Designing a minibinder against a DUF3846 domain-containing protein

The target is a DUF3846 domain-containing protein from Mycobacteriales, and the sequence used may be just one domain of it.

Target sequence: MAKTIMAAFIPADENEAIELVHFEPGDITFMQEKVGGYFDVADSQVHEASLWFDDEGKIKKRDVNSRATLILWLENRWRDVDALAGDVLVTGQPDETGVLTSIPESLLDGIAGMYNWKYEVQTGGDDWSGNQVICANYFEAIAKAVGLSRRWMLVTAIRVVQA

The starting binder has 93 residues: NEEALERVFEGFEEHFEEYEEDYEEVLEEFLEDMEEAGDEEELEDVFFDYNEDRNDVIDKLFRNMRRVVEEDPGIENPIKFFVLLGKLKRLLQ

Predicted structure:
């Protein structure tokens, strides 16, 4: 079907694998079934992506989605401020006409790619500083960067790049 | 369709009025608690409770607004509304 988009389904249970799914961009029922209810969205400018989640997840006491939360926390305004609860569906942002798009390739490389990763920080300027730590897991690299930002108060931004 | 958009914005207005009433109650309680706080620990609790209650009221507003869009059969593509509402909620919080 030439009319479908690709998205990543990230279960809250870390023991369940992330799935690549295809659906028609207007299929609201599919999206609701994946997140387990009516949905809200966290829009990520860093990733150029939309993260869809249960808008009653807090009320339903759904588990924190650590992997989706880490993706969101690469962006400063989200980091340590809010966490995502329940299963998450990751798509691209809607286009100019409001039609949902596929997950960006750069984020798909992190989620599903078989690459090595390193993390980098800024400390007040525009320069990025790294170290010699290499991570085989994208989420591990993000978690380490977040941890560094908590221990080093001069950190003003974090990112994860292919090693 | 113009009629669906009018219904949606009327629904938004109705829920925004409800939000204003809910927020006034949160603010009233905050101001009373501020007057009664006797030390710094009590003040910290007052601010924490205020922020939590404020965020709950904002969450309720945007849930209701999403339902207005979701439930109107004249809105063929609600995704653009959902993303816009998500961005607005983030600005308010």
């Amino acid at each position: 079907m030439a009319k479908t988009i690709m998205a990543a389904f990230i279960p809250a249970d870390e023991n369940e694998a992330i799935e690549l799914v295809h659906f028609e961009p207007g299929d609201i029922t599919f999206m609701q079934e994946k997140v387990g209810g009516y949905f809200d969205v966290a829009d990520s400018q860093v990733h150029e992506a939309s993260l869809w989640f249960d808008d009653e997840g807090k009320i339903k006491k759904r588990d924190v989605n650590s992997r989706a939360t880490l993706i969101l926390w690469l962006e400063n305004r989200w980091r340590d401020v809010d966490a995502l609860a329940g299963d998450v569906l990751v798509t691209g942002q809607p286009d100019e006409t409001g039609v949902l798009t596929s997950i960006p390739e750069s984020l798909l490389d992190g989620i599903a790619g078989m690459y090595n990763w390193k993390y980098e920080v800024q400390t007040g300027g525009d320069d990025w500083s790294g170290n010699q730590v290499i991570c085989a897991n994208y989420f591990e690299a993000i978690a380490k960067a977040v941890g560094l930002s908590r221990r080093w108060m001069l950190v003003t931004a974090i990112r994860v790049v292919q090693a | 369709n113009e009629e669906a958009l009018e219904r949606v914005f009327e629904g938004f207005e109705e829920h925004f009025e409800e939000y204003e009433e809910d927020y006034e109650e949160v603010l009233e309680e905050f101001l009373e608690d501020m007057e009664e706080a006797g030390d710094e620990e009590e003040l910290e609790d007052v601010f924490f409770d205020y922020n939590e209650d404020r965020n709950d009221v904002i969450d309720k507003l945007f849930r209701n607004m999403r339902r207005v869009v979701e439930e109107d059969p004249g809105i063929e593509n609600p995704i653009k509304f959902f993303v816009l509402l998500g961005k607005l909620k983030r600005l308010l919080q």

The site on the target combines nonpolar and aromatic residues, including Ile28, Met31, Tyr38, Phe39, Trp52 and Pro94, with the acidic Asp40, Asp43, Asp55 and Glu56. The binder meets it mainly through its second and third helices. Every structure and outcome here reflects a computational prediction of the interface, and none comes from an experiment.

Design 1. Changing the binder's glutamate 70 to glutamine leaves predicted affinity about the same. Both side chains rest against the target's Tyr38 from the second helix, a contact that apparently needs no charge. The starting design remains the best design so far.

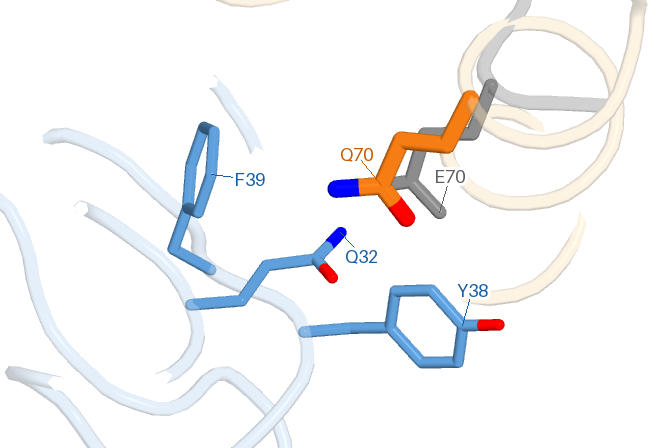
Glutamate 70 to glutamine near the target's Gln32, Tyr38 and Phe39, with the old side chain gray, the new one orange and target residues blue. Throughout, dashed lines are the polar contacts of just the one model drawn; only those that persist from model to model count as bonds in the text.

Design 2. With arginine 67 changed to lysine and phenylalanine 82 to asparagine, the binder is predicted to bind far worse. Arg67 lies against the target's Tyr38 and forms salt bridges with Asp55 and Glu56, while Phe82 touches the target's Phe39 and Trp52. The altered binder cannot be placed reliably. Polar asparagine may suit that aromatic surface poorly, but either change could be responsible, and both are dropped.

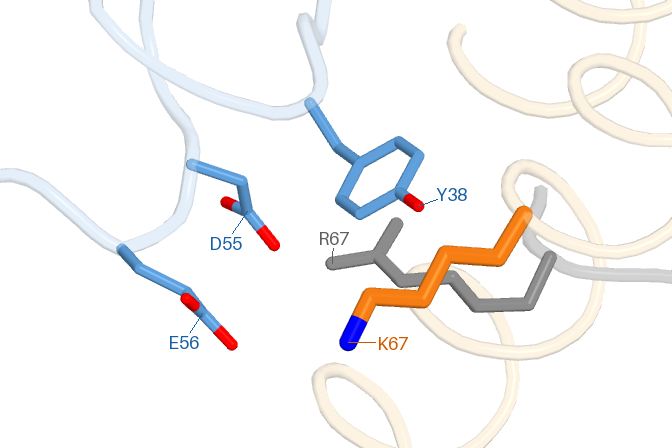
Arginine 67 to lysine, with the target's Tyr38, Asp55 and Glu56.

Design 3. Proline 78 to isoleucine is predicted to weaken binding greatly. Pro78 sits at the start of the third helix, against the target's Ile28, and no dependable complex emerges without it. Isoleucine is also nonpolar, so proline's compact shape or its restraint on the backbone may be what matters. Proline stays.

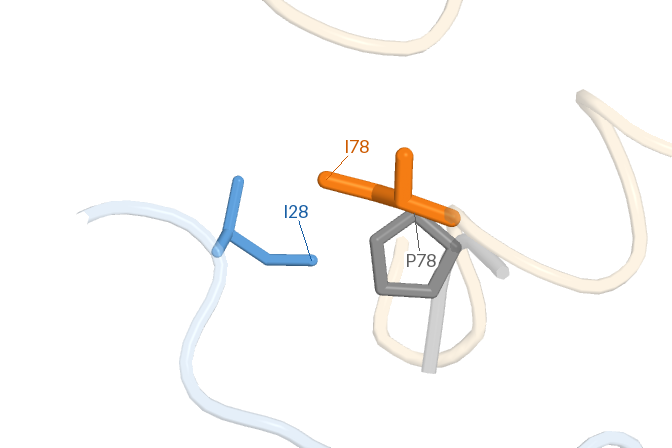
Proline 78 to isoleucine, with the target's Ile28.

Design 4. Changing arginine 63 to tyrosine gives a much lower predicted affinity. Arg63, in the second helix, contacts the target's Asp55, whereas the tyrosine version has no trustworthy placement. A flexible, positive side chain plausibly suits this acidic loop better than a bulky ring, and arginine is retained.

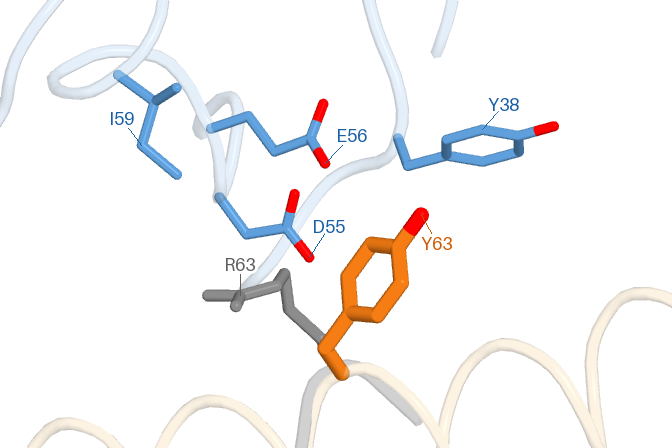
Arginine 63 to tyrosine, with the target's Tyr38, Asp55, Glu56 and Ile59.

Design 5. Arginine 90 to methionine makes no real difference to predicted binding. Late in the third helix, Arg90 hydrogen-bonds to the backbone of the target's Asp43 and touches its Trp78 and like-charged Arg77. Methionine keeps only the Trp78 contact. Relief from repulsion may offset the lost bond, and the change is not carried forward.

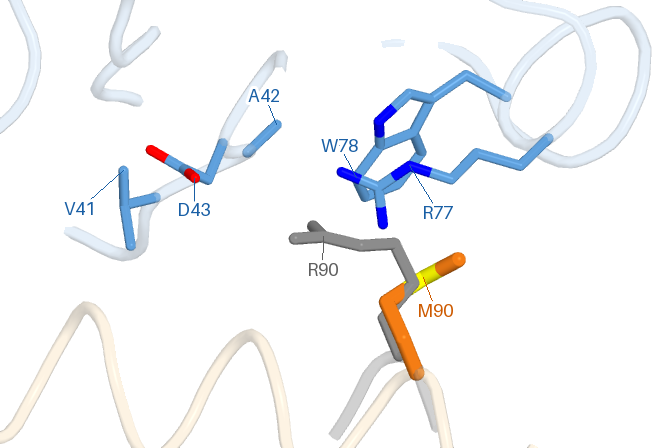
Arginine 90 to methionine, with the target's Val41, Ala42, Asp43, Arg77 and Trp78.

Design 6. Changing asparagine 77 to leucine and arginine 90 to aspartate yields what is expected to be a far weaker binder, with no reliable bound arrangement. Leucine's side chain cannot make a hydrogen bond like the one from the binder's loop residue Asn77 to the backbone of the target's Gly98. Aspartate also brings negative charge toward the target's Asp43. Either could do harm, and neither is kept.

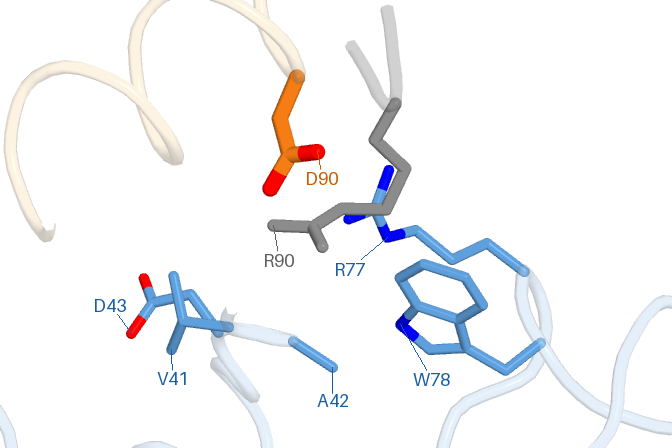
Arginine 90 to aspartate, with the target's Val41, Ala42, Asp43, Arg77 and Trp78.

Design 7. After lysine 80 is changed to glutamine, predicted affinity holds steady. Both residues reach from the third helix to the target's Gly98, suggesting that this loop contact does not rely on positive charge. Lysine remains.

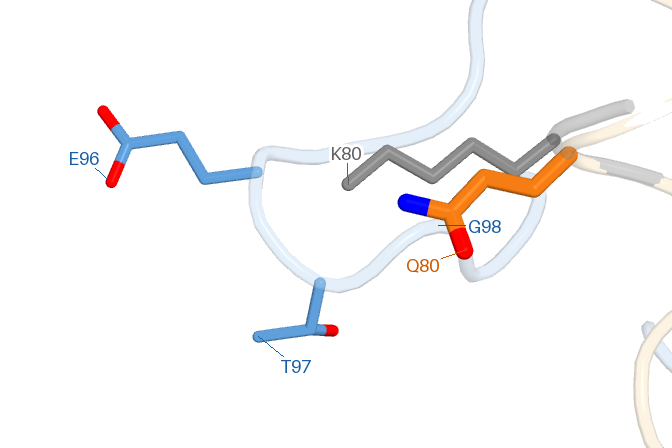
Lysine 80 to glutamine, with the target's Glu96, Thr97 and Gly98.

Design 8. Valine 83 to lysine is predicted to weaken binding sharply. Val83, midway along the third helix, nestles against the target's Trp52 and Pro94, and with lysine the binder finds no convincing position. A long, charged side chain may be costly to bury here, even with the target's Asp43 nearby. The change is discarded.

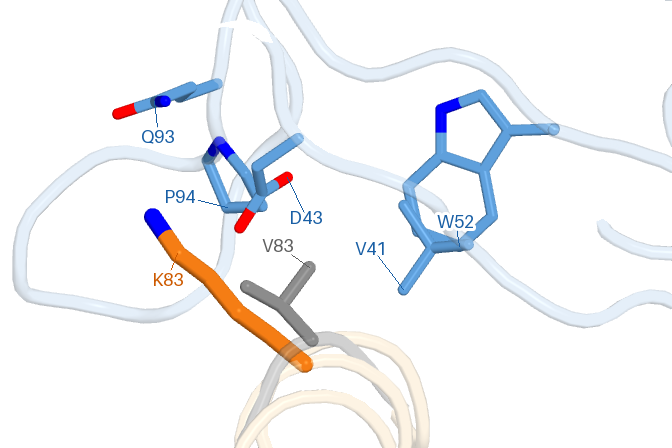
Valine 83 to lysine, with the target's Val41, Asp43, Trp52, Gln93 and Pro94.

Design 9. Arginine 90 to lysine leaves predicted binding essentially unchanged. Lysine still touches the target's Arg77 and Trp78, but hydrogen-bonds to the backbone of Arg77 instead of Asp43. Together with design 5, this suggests that several long side chains can serve here. The starting design is still the best design so far.

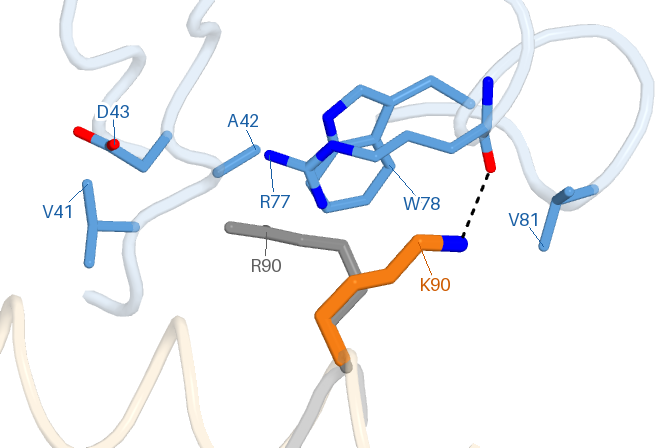
Arginine 90 to lysine, with the target's Val41, Ala42, Asp43, Arg77, Trp78 and Val81.

Design 10. With valine 83 changed to histidine, the binder is predicted to bind better. Histidine gives up valine's contact with the target's Trp52, keeps Pro94, reaches Val41 and hydrogen-bonds to Asp43. Unlike lysine, its ring offers a flat surface and a polar bond without needing a full charge, which may explain their different outcomes. The binder's Arg90 also gains a salt bridge with the target's Asp40 and a bond to the Val41 backbone, and escapes the repulsion of the target's Arg77. This becomes the best design so far.

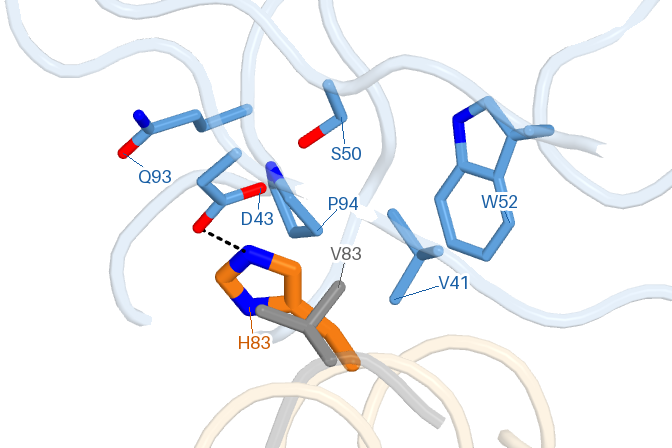
Valine 83 to histidine, with the target's Val41, Asp43, Ser50, Trp52, Gln93 and Pro94.

Design 11. When glycine 11 is changed to lysine and glutamate 70 to glutamine, predicted affinity is lower. Position 11, in the first helix, has no lasting target contact with either residue. At position 70, both side chains touch the target's Tyr38 and hydrogen-bond to Gln32. Elsewhere, the binder's Asn77 loses a bond to the backbone of the target's Thr97. These contacts do not clearly explain the decline, and the pair is set aside.

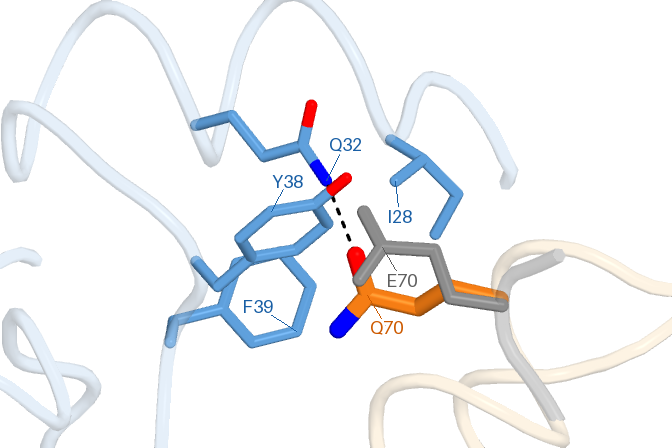
Glutamate 70 to glutamine, with the target's Ile28, Gln32, Tyr38 and Phe39.

Design 12. Arginine 67 to glutamine, together with phenylalanine 82 to valine, is predicted to strengthen binding. Gln67 stays against the target's Tyr38 and replaces the salt bridges to Asp55 and Glu56 with hydrogen bonds. Val82 keeps the contact with the target's Phe39 and, unlike the asparagine of design 2, is nonpolar. The binder's Glu70 now touches Phe39 and bonds to its backbone, though it also lies near the target's negative Asp55. Smaller side chains may let the helices settle closer, but neither change can be credited alone. Both join the best design so far.

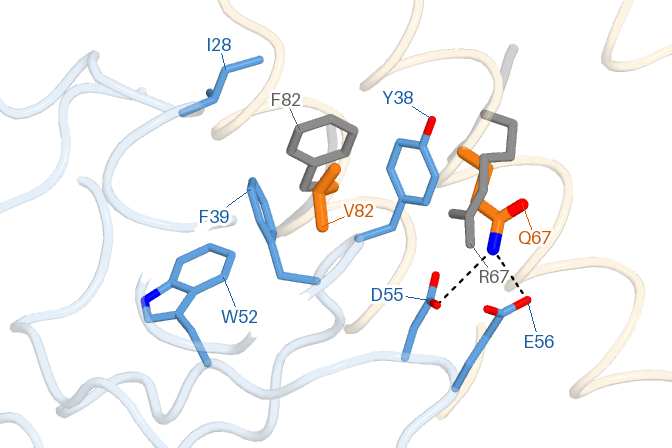
Arginine 67 to glutamine and phenylalanine 82 to valine, with the target's Ile28, Tyr38, Phe39, Trp52, Asp55 and Glu56.

Design 13. Changing glutamate 70 to glutamine on this background gives what is expected to be a stronger binder, and the change is kept. Glutamine preserves the contacts with the target's Gln32, Tyr38 and Phe39 while removing the negative charge near Asp55. That repulsion is not seen in the backgrounds of designs 1 and 11, which may be why the same change brings no apparent benefit there. The gain comes even though the binder's Lys89 loses its salt bridge with the target's Asp40.

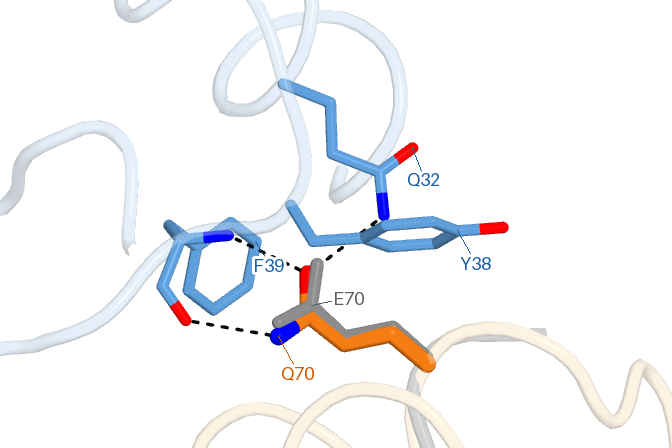
Glutamate 70 to glutamine, with the target's Gln32, Tyr38 and Phe39.

Design 14. Predicted affinity is higher when glycine 86 is changed to serine. Glycine makes no stable target contact from the third helix, whereas serine's small hydroxyl hydrogen-bonds to the target's Asp40. The new bond seems to outweigh losses elsewhere, including the bonds from the binder's Gln67 to the target's Asp55 and Glu56. This is now the best design so far.

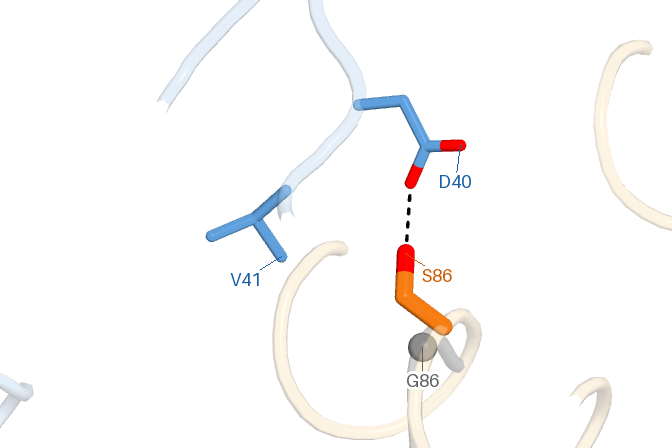
Glycine 86 to serine, with the target's Asp40 and Val41.

Design 15. Phenylalanine 81 to methionine has no appreciable effect on predicted binding. Although the position lies in the third helix, neither side chain steadily engages the target, which probably explains the indifference. Phenylalanine stays.

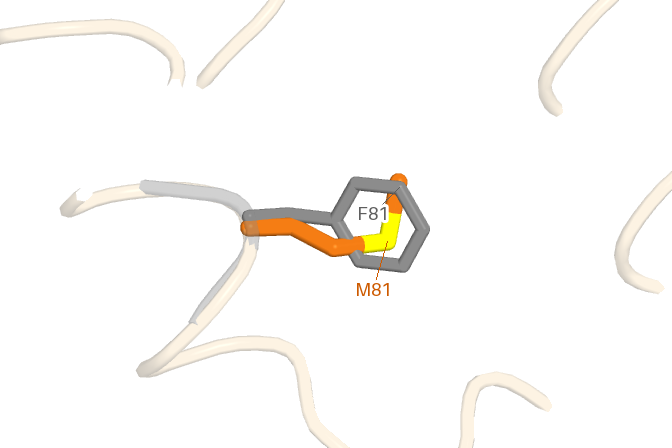
Phenylalanine 81 to methionine, with no target residue close enough to be drawn.

The best design overall is design 14, which carries Gln67, Gln70, Val82, His83 and Ser86. It is predicted to bind far better than the starting design, and its interface is modelled with confidence.

Final sequence: NEEALERVFEGFEEHFEEYEEDYEEVLEEFLEDMEEAGDEEELEDVFFDYNEDRNDVIDKLFRNMRQVVQEDPGIENPIKFVHLLSKLKRLLQ

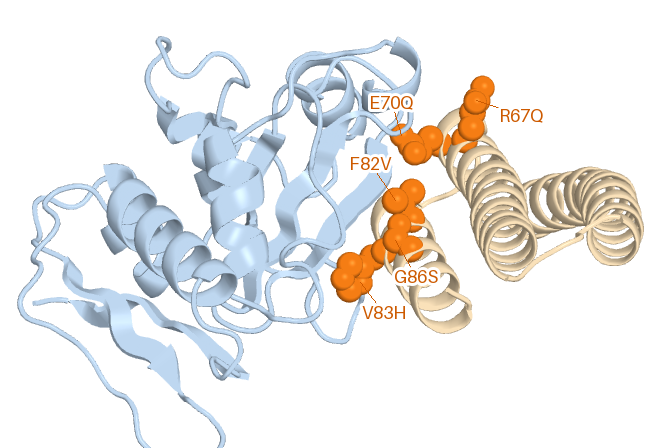
The final complex, with the target pale blue, the binder pale orange and the side chains that differ from the start as orange spheres.

The predictions favor a nonpolar core in the binder's third helix: Pro78 against the target's Ile28, Val82 against Phe39, and Ile79, never varied, against Ile28, Met31, Phe39, Trp52 and Leu100. Beside it, they favor histidine at 83 and serine at 86, which hydrogen-bond to the target's Asp43 and Asp40.

In the second helix, the preferred design keeps Arg63 by the target's Asp55 and the untested Arg66 paired with Asp40 and Asp55. Neutral glutamines at 67 and 70 lie against the target's Tyr38, with Gln70 also bonding to Gln32 and the Phe39 backbone. Binder positions 80, 81 and 90 tolerate the single changes tried.

The predictions argue against tyrosine at 63, isoleucine at 78, lysine at 83 and a negative charge at 70 once it sits near the target's Asp55. Lys67 with Asn82, Leu77 with Asp90, and Lys11 with Gln70 are disfavored only as pairs, so they do not rule out any one of those residues.